# A minibinder against phosphoribosylglycinamide formyltransferase

A tyrosine on a surface loop, with its flat ring and hydrogen-bonding tip, marks this site on phosphoribosylglycinamide formyltransferase from Archangium. An 89-residue minibinder is modelled against it. However plausible, the structures and binding effects here are all computed, not measured.

Target sequence: MSDAHLERLRPLCLAFPEARETTTFGNPTFQAGTKTFAVLDSYKGTRCLAFKVTPEEQDLLCQQERFFVAPYTGKNGWTCLRLDGKKVDWKEVRQLLERSYRLVALKRMLAALDGAPPAPTRKRATR

Starting binder: QEEEEEEEEEEEEEAEDNFEGLALRNLLRNIMIKILRRAAGSAEEVAAAEAIIDRIARIIIRIIFRFLSREELEELFKILEELDEAAAQ

Here is the predicted structure of the unmutated complex.
Amino acid sequence: MSDAHLERLRPLCLAFPEARETTTFGNPTFQAGTKTFAVLDSYKGTRCLAFKVTPEEQDLLCQQERFFVAPYTGKNGWTCLRLDGKKVDWKEVRQLLERSYRLVALKRMLAALDGAPPAPTRKRATR
Amino acid sequence: QEEEEEEEEEEEEEAEDNFEGLALRNLLRNIMIKILRRAAGSAEEVAAAEAIIDRIARIIIRIIFRFLSREELEELFKILEELDEAAAQ
Repeated sequence: MSDAHLERLRPLCLAFPEARETTTFGNPTFQAGTKTFAVLDSYKGTRCLAFKVTPEEQDLLCQQERFFVAPYTGKNGWTCLRLDGKKVDWKEVRQLLERSYRLVALKRMLAALDGAPPAPTRKRATR
Repeated sequence: QEEEEEEEEEEEEEAEDNFEGLALRNLLRNIMIKILRRAAGSAEEVAAAEAIIDRIARIIIRIIFRFLSREELEELFKILEELDEAAAQ
């Protein structure tokens, strides 16, 4: 079964540290460990990407018609980008995915994303 | 001697922040409130029950996520969506 949006979305999501793909309610879902940061959904016939942002960011994005507050989860920052219109800006999608990932990921995952080594090793030597 | 106290940074999972739990809980809540409004004789009765309905939905969702498979959750979500739309009439 071919899904052009999923084929484009999957590599973008899986590039994040500890990202994994699953399904939730039948929808392709991407998690940072156990925390969802992206869902490829269909709502009333509209293919959309659900992602999490702050309430302030949600208000700003939803001034544009291509964004809307996610059904049922919108009060918690979940926001949808319509994918069924004109050409999708996958650069923008990557930026939105990173914002969402950063809101849900553990500190360890964020450190890995930013290129930091694993938990610091203590040094006790003095001369 | 220099003291460094590092608190272990552990992942903390909150069901309320999970997309799946929020969606199912709020969908169930919406359905129960819509049904109550059809049966109730006054807005006062509905308002008095809403907090109870919120608490019941939270308990039901906790149980559902513990015992249902992914496939069962998918089917339940679809059924509840259909019910939510029907109850809006």

Every swap is in the binder, and each mutant is compared with the baseline, the best design up to that point.

## Helices 1 and 3 against the target's loops

Q: Are F77A and D84N together predicted to be favourable or unfavourable for binding?

A: Unfavourable. In helix 3 of the starting design, F77 rests against target F25 and D84 hydrogen-bonds to target Y72. Alanine removes the ring, and asparagine removes the acceptor's charge. The mutant cannot be placed reliably, and either loss could be responsible.

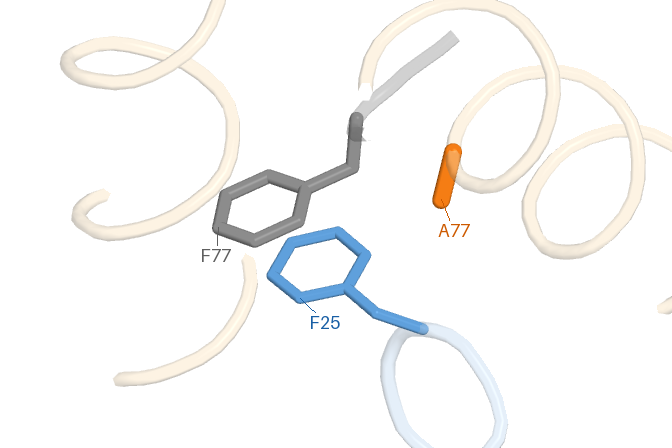
F77A beside target F25, with the old side chain gray, the new one orange and target residues blue. Each close-up shows one of several predicted models, with close polar atoms joined by dashes; the description keeps to bonds found in a majority of the models.

Q: Do A23M, A40T and L73R strengthen predicted binding?

A: No, it stays about the same. In helix 1, A23 only grazes target F25, Y72 and T73, while methionine reaches far enough to settle against F25 and T73, without evident benefit. Binder loop position 40 stays clear of the target, and position 73 in helix 3 just brushes target F25 as either residue.

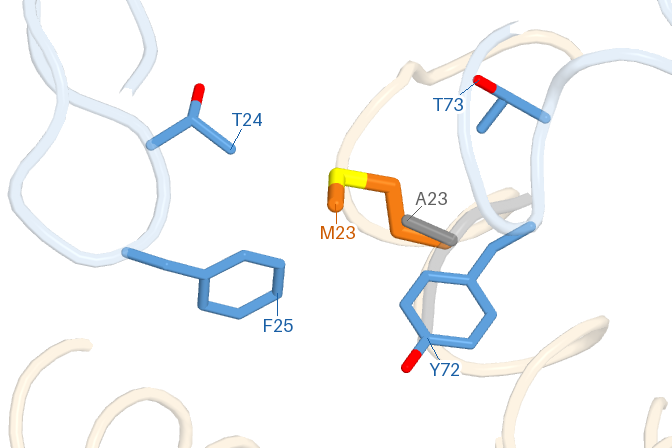
A23M with target T24, F25, Y72 and T73.

Q: What's the predicted effect of E12W and A23W on binding?

A: Neutral. The large W23 ring meets target T24, F25, D41, Y72 and T73, and the binder shifts. Loop position 12 loses its faint touch on target K35, which gains a salt bridge with binder E13. The shift may offset whatever the wider contact offers.

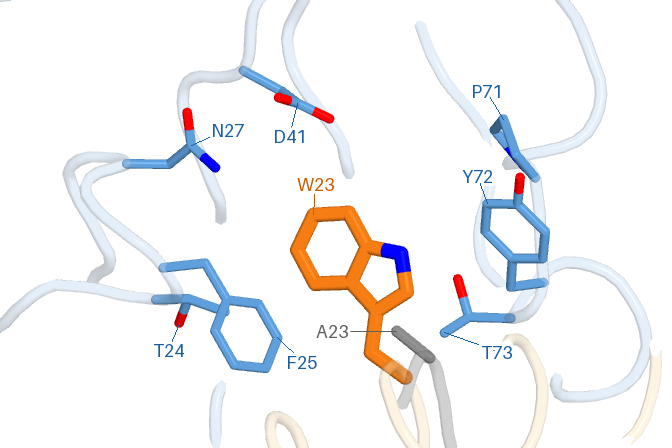
A23W among target T24, F25, D41, Y72 and T73.

Q: If the baseline acquires E20F and A23F, which way is binding expected to move?

A: Downward, most likely. E20 in helix 1 lies against target T24 and F25 and hydrogen-bonds to T24, which phenylalanine cannot do. Two rings a helical turn apart might also crowd each other, though with no dependable model of the complex, both explanations are guesses.

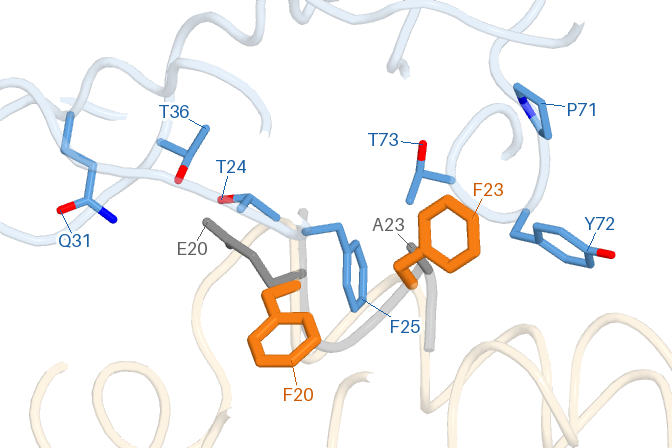
E20F and A23F near target T24, F25, Y72 and T73.

## Helix 1 and the loop before it

Q: Do the predictions make F19Y, L22Q and L27A favourable or unfavourable?

A: Favourable, and all three helix 1 swaps enter the baseline. Y19 keeps phenylalanine's contacts with target T36, V39, T73 and W78 and adds T24. Q22 stays against target N76, as leucine did, while its amide adds a hydrogen bond to target W78. The smaller A27 still meets target Y72.

Elsewhere, binder A23, N26 and E81 settle against target F25, K75 and Y72, respectively. Polar groups plausibly suit this partly polar surface, but no swap can be credited alone.

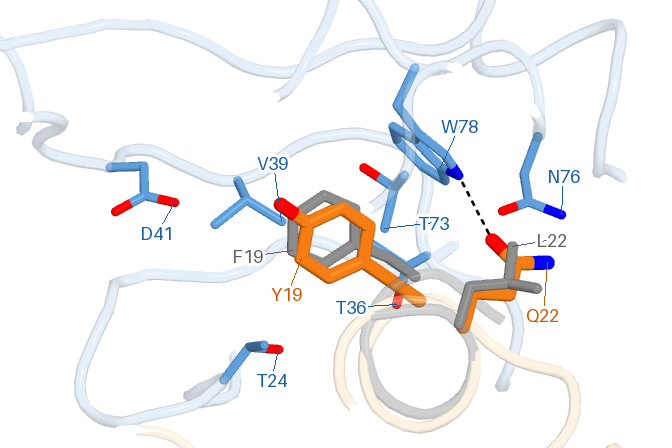
F19Y and L22Q with target T24, T36, V39, T73, N76 and W78.

Q: Are E3Y and A23I expected to strengthen binding?

A: No, it is essentially unchanged. Isoleucine contacts target F25 as alanine now does, and loop position 3 finds no lasting partner. Binder N18 loses its hydrogen bonds to the backbone of target T34 and T36, and binder D84 no longer lies against target Y72, at no clear net cost.

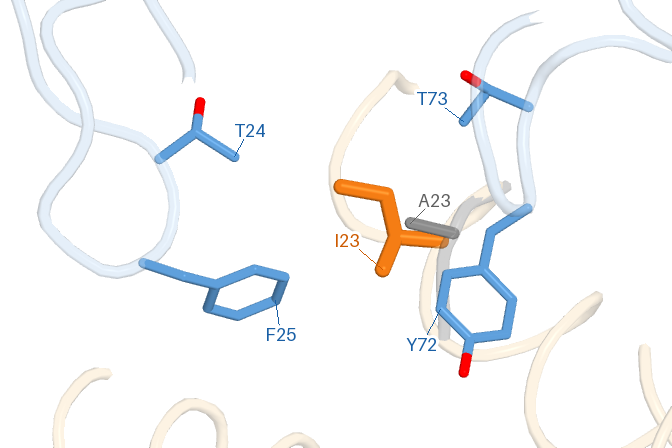
A23I with target T24, F25, Y72 and T73.

Q: What's the modelled effect of A23M, E74F and F77L on binding?

A: Strongly negative. All three baseline residues touch target F25, and F77 also meets target Y72. The replacements are hydrophobic, yet no convincing bound arrangement emerges. Since A23M was tolerated earlier, suspicion falls on helix 3, where shape may matter more than greasiness.

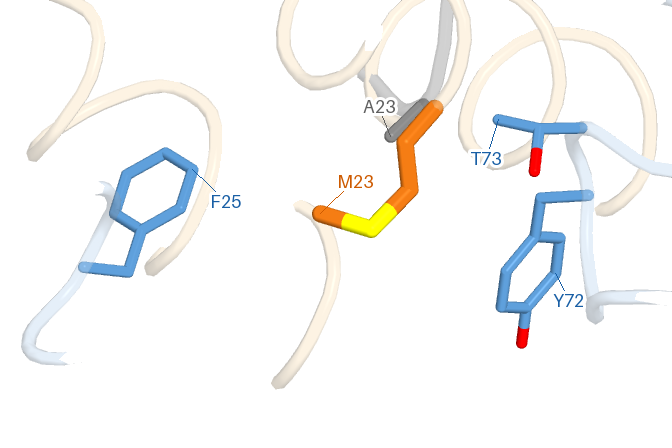
A23M beside target F25, Y72 and T73.

Q: Suppose the baseline gains A15G, N18A and L73R. Where would predicted binding go?

A: Probably nowhere. N18, in the loop before helix 1, hydrogen-bonds to the backbone of target T34 and T36, and alanine gives up that contact entirely. Binder position 15 stays unengaged, and R73 skims target F25 as leucine did. The N18 bonds look dispensable, perhaps because water can replace them.

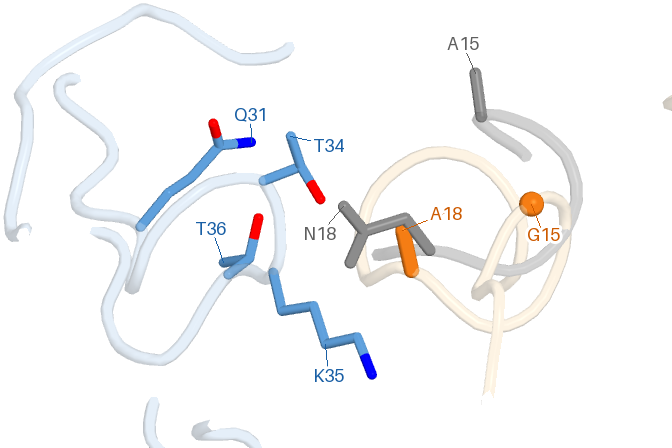
N18A and A15G near target T34, K35 and T36.

Q: Are Y19L, A27L and D84S computed to be favourable or unfavourable?

A: Very unfavourable. Leucine lacks the broad ring with which Y19 spans target T24, T36, V39, T73 and W78. Serine is shorter than D84, which hydrogen-bonds to target Y72, and is uncharged. The mutant has no trustworthy placement. The starting design already had L27 against target Y72, so the other two swaps are likelier causes.

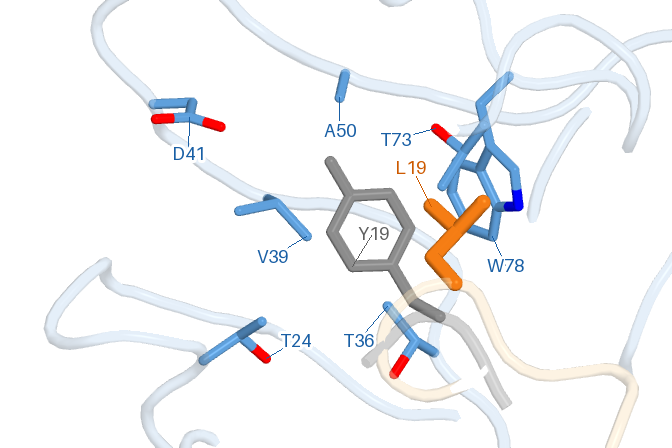
Y19L, laid onto the earlier design's pose, with target T24, T36, V39, T73 and W78.

## The aromatic patch and its polar rim

Q: Do E20L, E74M and F77L strengthen binding in the predictions?

A: No, it gets much weaker. E20 lies against target T24 and F25, E74 against F25, and F77 against F25 and Y72. The mutant trades two charges and a ring for aliphatic side chains, and its position becomes uncertain. Glutamate may be useful here because its stem can touch a ring while its tip stays in water.

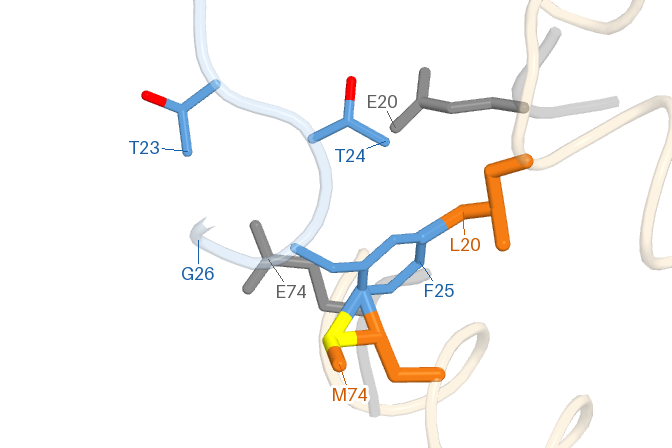
E74M and E20L around target T23, T24, F25 and G26.

Q: What effect are Q22E and F77L predicted to have on binding?

A: A large negative one. Q22 touches target N76 and hydrogen-bonds to target W78. Glutamate has a similar shape but brings a charge that is costly to bury, while L77 removes the ring beside target F25 and Y72. With no reliable complex to inspect, the two effects cannot be separated.

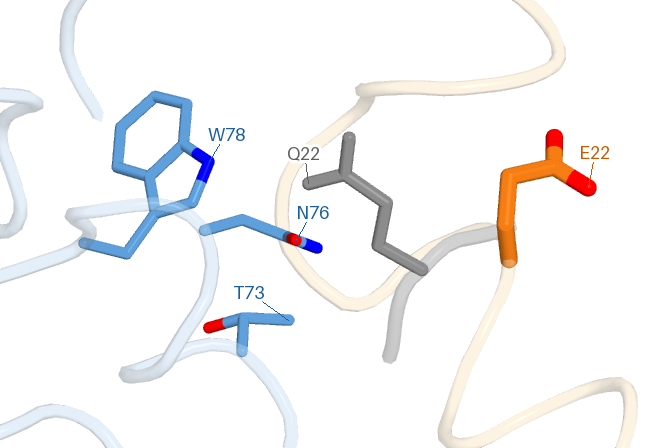
Q22E near target T73, N76 and W78.

Q: If E74Y and E81Q join the baseline, which way would modelled binding move?

A: It most likely stays flat. In helix 3, Y74 contacts target F25 and Q81 contacts target Y72, just as the glutamates did, so neither charge seems essential. Binder E7 gains a salt bridge with target R108, while binder A23 loses its contact with target F25.

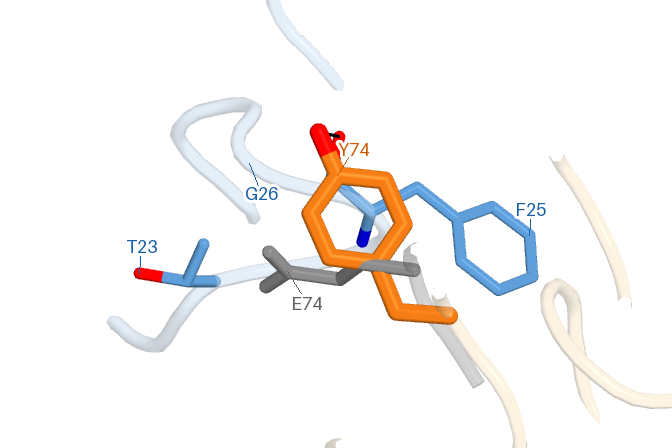
E74Y with target T23, F25 and G26.

Q: Are E16T, A23M and N26G expected to be favourable or unfavourable?

A: Favourable, and all three are carried forward. M23 extends alanine's contact with target F25 to target Y72 and T73. N26 in helix 1 had touched target K75 and hydrogen-bonded to target N76 and the Y72 backbone, whereas glycine only brushes Y72. Loop position 16 has no stable contact either way.

The binder shifts, and its N30 hydrogen-bonds to the backbone of target P71, while N18 loses its backbone bonds and D84 its packing against target Y72. A23M brought no gain in earlier mutants, so glycine may allow a seating that suits methionine, though this remains an inference.

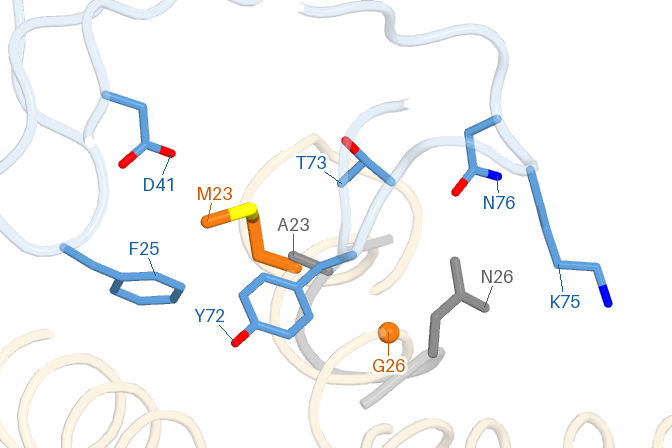
A23M and N26G among target F25, Y72, T73, K75 and N76.

## Along helix 3

Q: Do E81K and E82A strengthen computed binding?

A: Yes, and both join the baseline. E81 touched only target Y72. Lysine keeps that contact, reaches target Y43, forms a salt bridge with target D41 and hydrogen-bonds to the backbone of target S42. Binder D84 settles against target Y72 again, and binder E85 contacts target K44, hydrogen-bonding to its backbone.

Position 82 has no lasting contact as either residue. The likeliest explanation is therefore a positive charge replacing a negative one near target D41, although E81K is not tested alone.

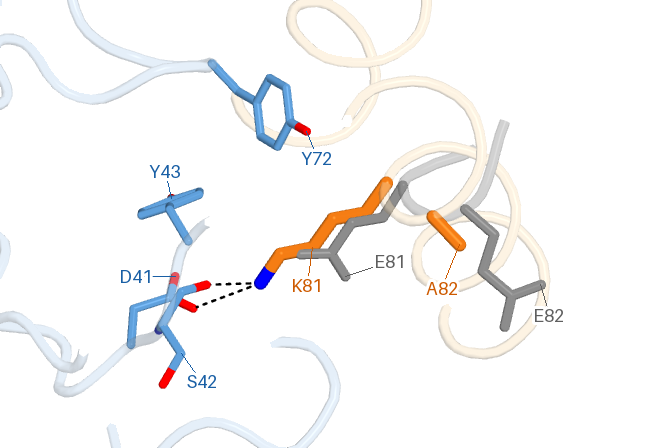
E81K and E82A near target D41, S42, Y43 and Y72.

Q: How do E74S, F77L and A88S affect predicted binding?

A: Negatively. The short S74 scarcely reaches target F25, and L77 keeps F25 but loses target Y72. Binder loop position 88 remains unengaged. Binder M23 also loses target F25, and K81 loses its bonds to target D41 and S42. New contacts from binder R29 to target K75 and binder R70 to the target T23 backbone apparently fail to compensate.

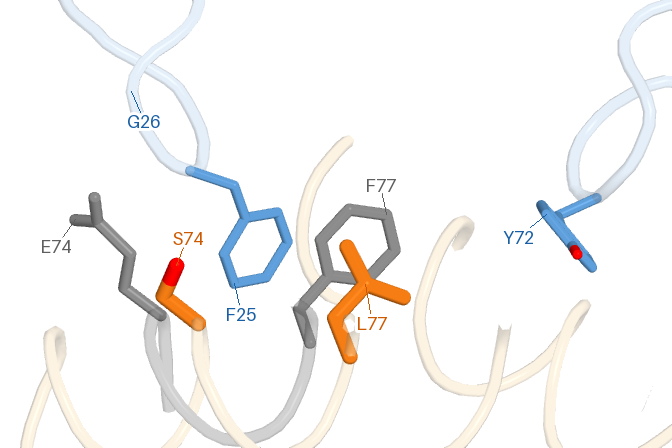
F77L and E74S with target F25, G26 and Y72.

Q: With E7A and F77L added to the baseline, where is binding predicted to go?

A: Downward, most likely. Loop position 7 has no steady partner before or after. L77 again touches target F25 but not Y72, and the same M23 and K81 contacts disappear, while binder R29 meets target K75. These losses recur without E74S, and every mutant carrying F77L fares worse. This suggests that the ring bridges both target aromatics and holds its neighbours in place.

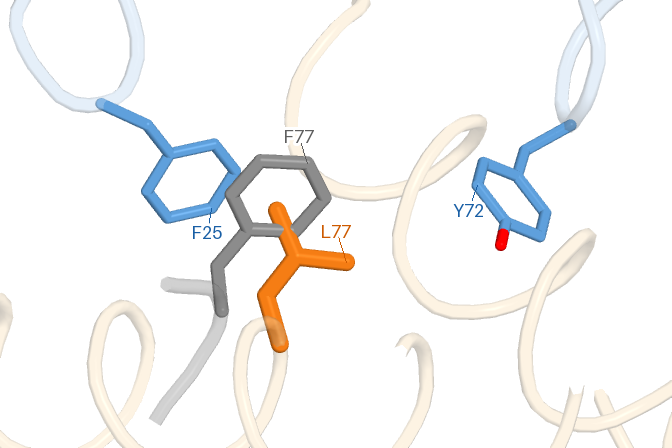
F77L beside target F25 and Y72.

## The whole interface

The best design carries E16T, F19Y, L22Q, A23M, N26G, L27A, E81K and E82A. It is predicted to bind far better than the start, with a confidently modelled interface.

Final binder: QEEEEEEEEEEEEEATDNYEGQMLRGALRNIMIKILRRAAGSAEEVAAAEAIIDRIARIIIRIIFRFLSREELEELFKILKALDEAAAQ

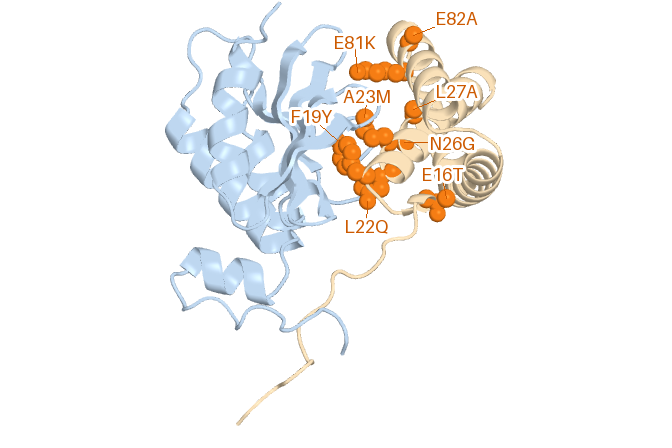
The final complex, with the target pale blue, the binder pale orange and side chains that differ from the start as orange spheres.

The predictions favour a binder that surrounds target F25 and Y72, with phenylalanine at binder position 77 touching both and methionine at 23 accompanied by glycine at 26. They favour an aromatic residue at 19, tyrosine in the best design, against target T36, V39, T73 and W78, and a neutral amide at 22 to hydrogen-bond with W78. Along helix 3, they favour lysine at 81 facing target D41 and aspartate at 84 bonding to target Y72.

The swaps to avoid are those that remove the ring at binder position 77. Leucine at 19, glutamate at 22, hydrophobic residues at 20 and replacements for D84 also appear only in weaker mutants, though always alongside other swaps. Extra bulk at 23 or 74 is not enough by itself to improve predicted binding.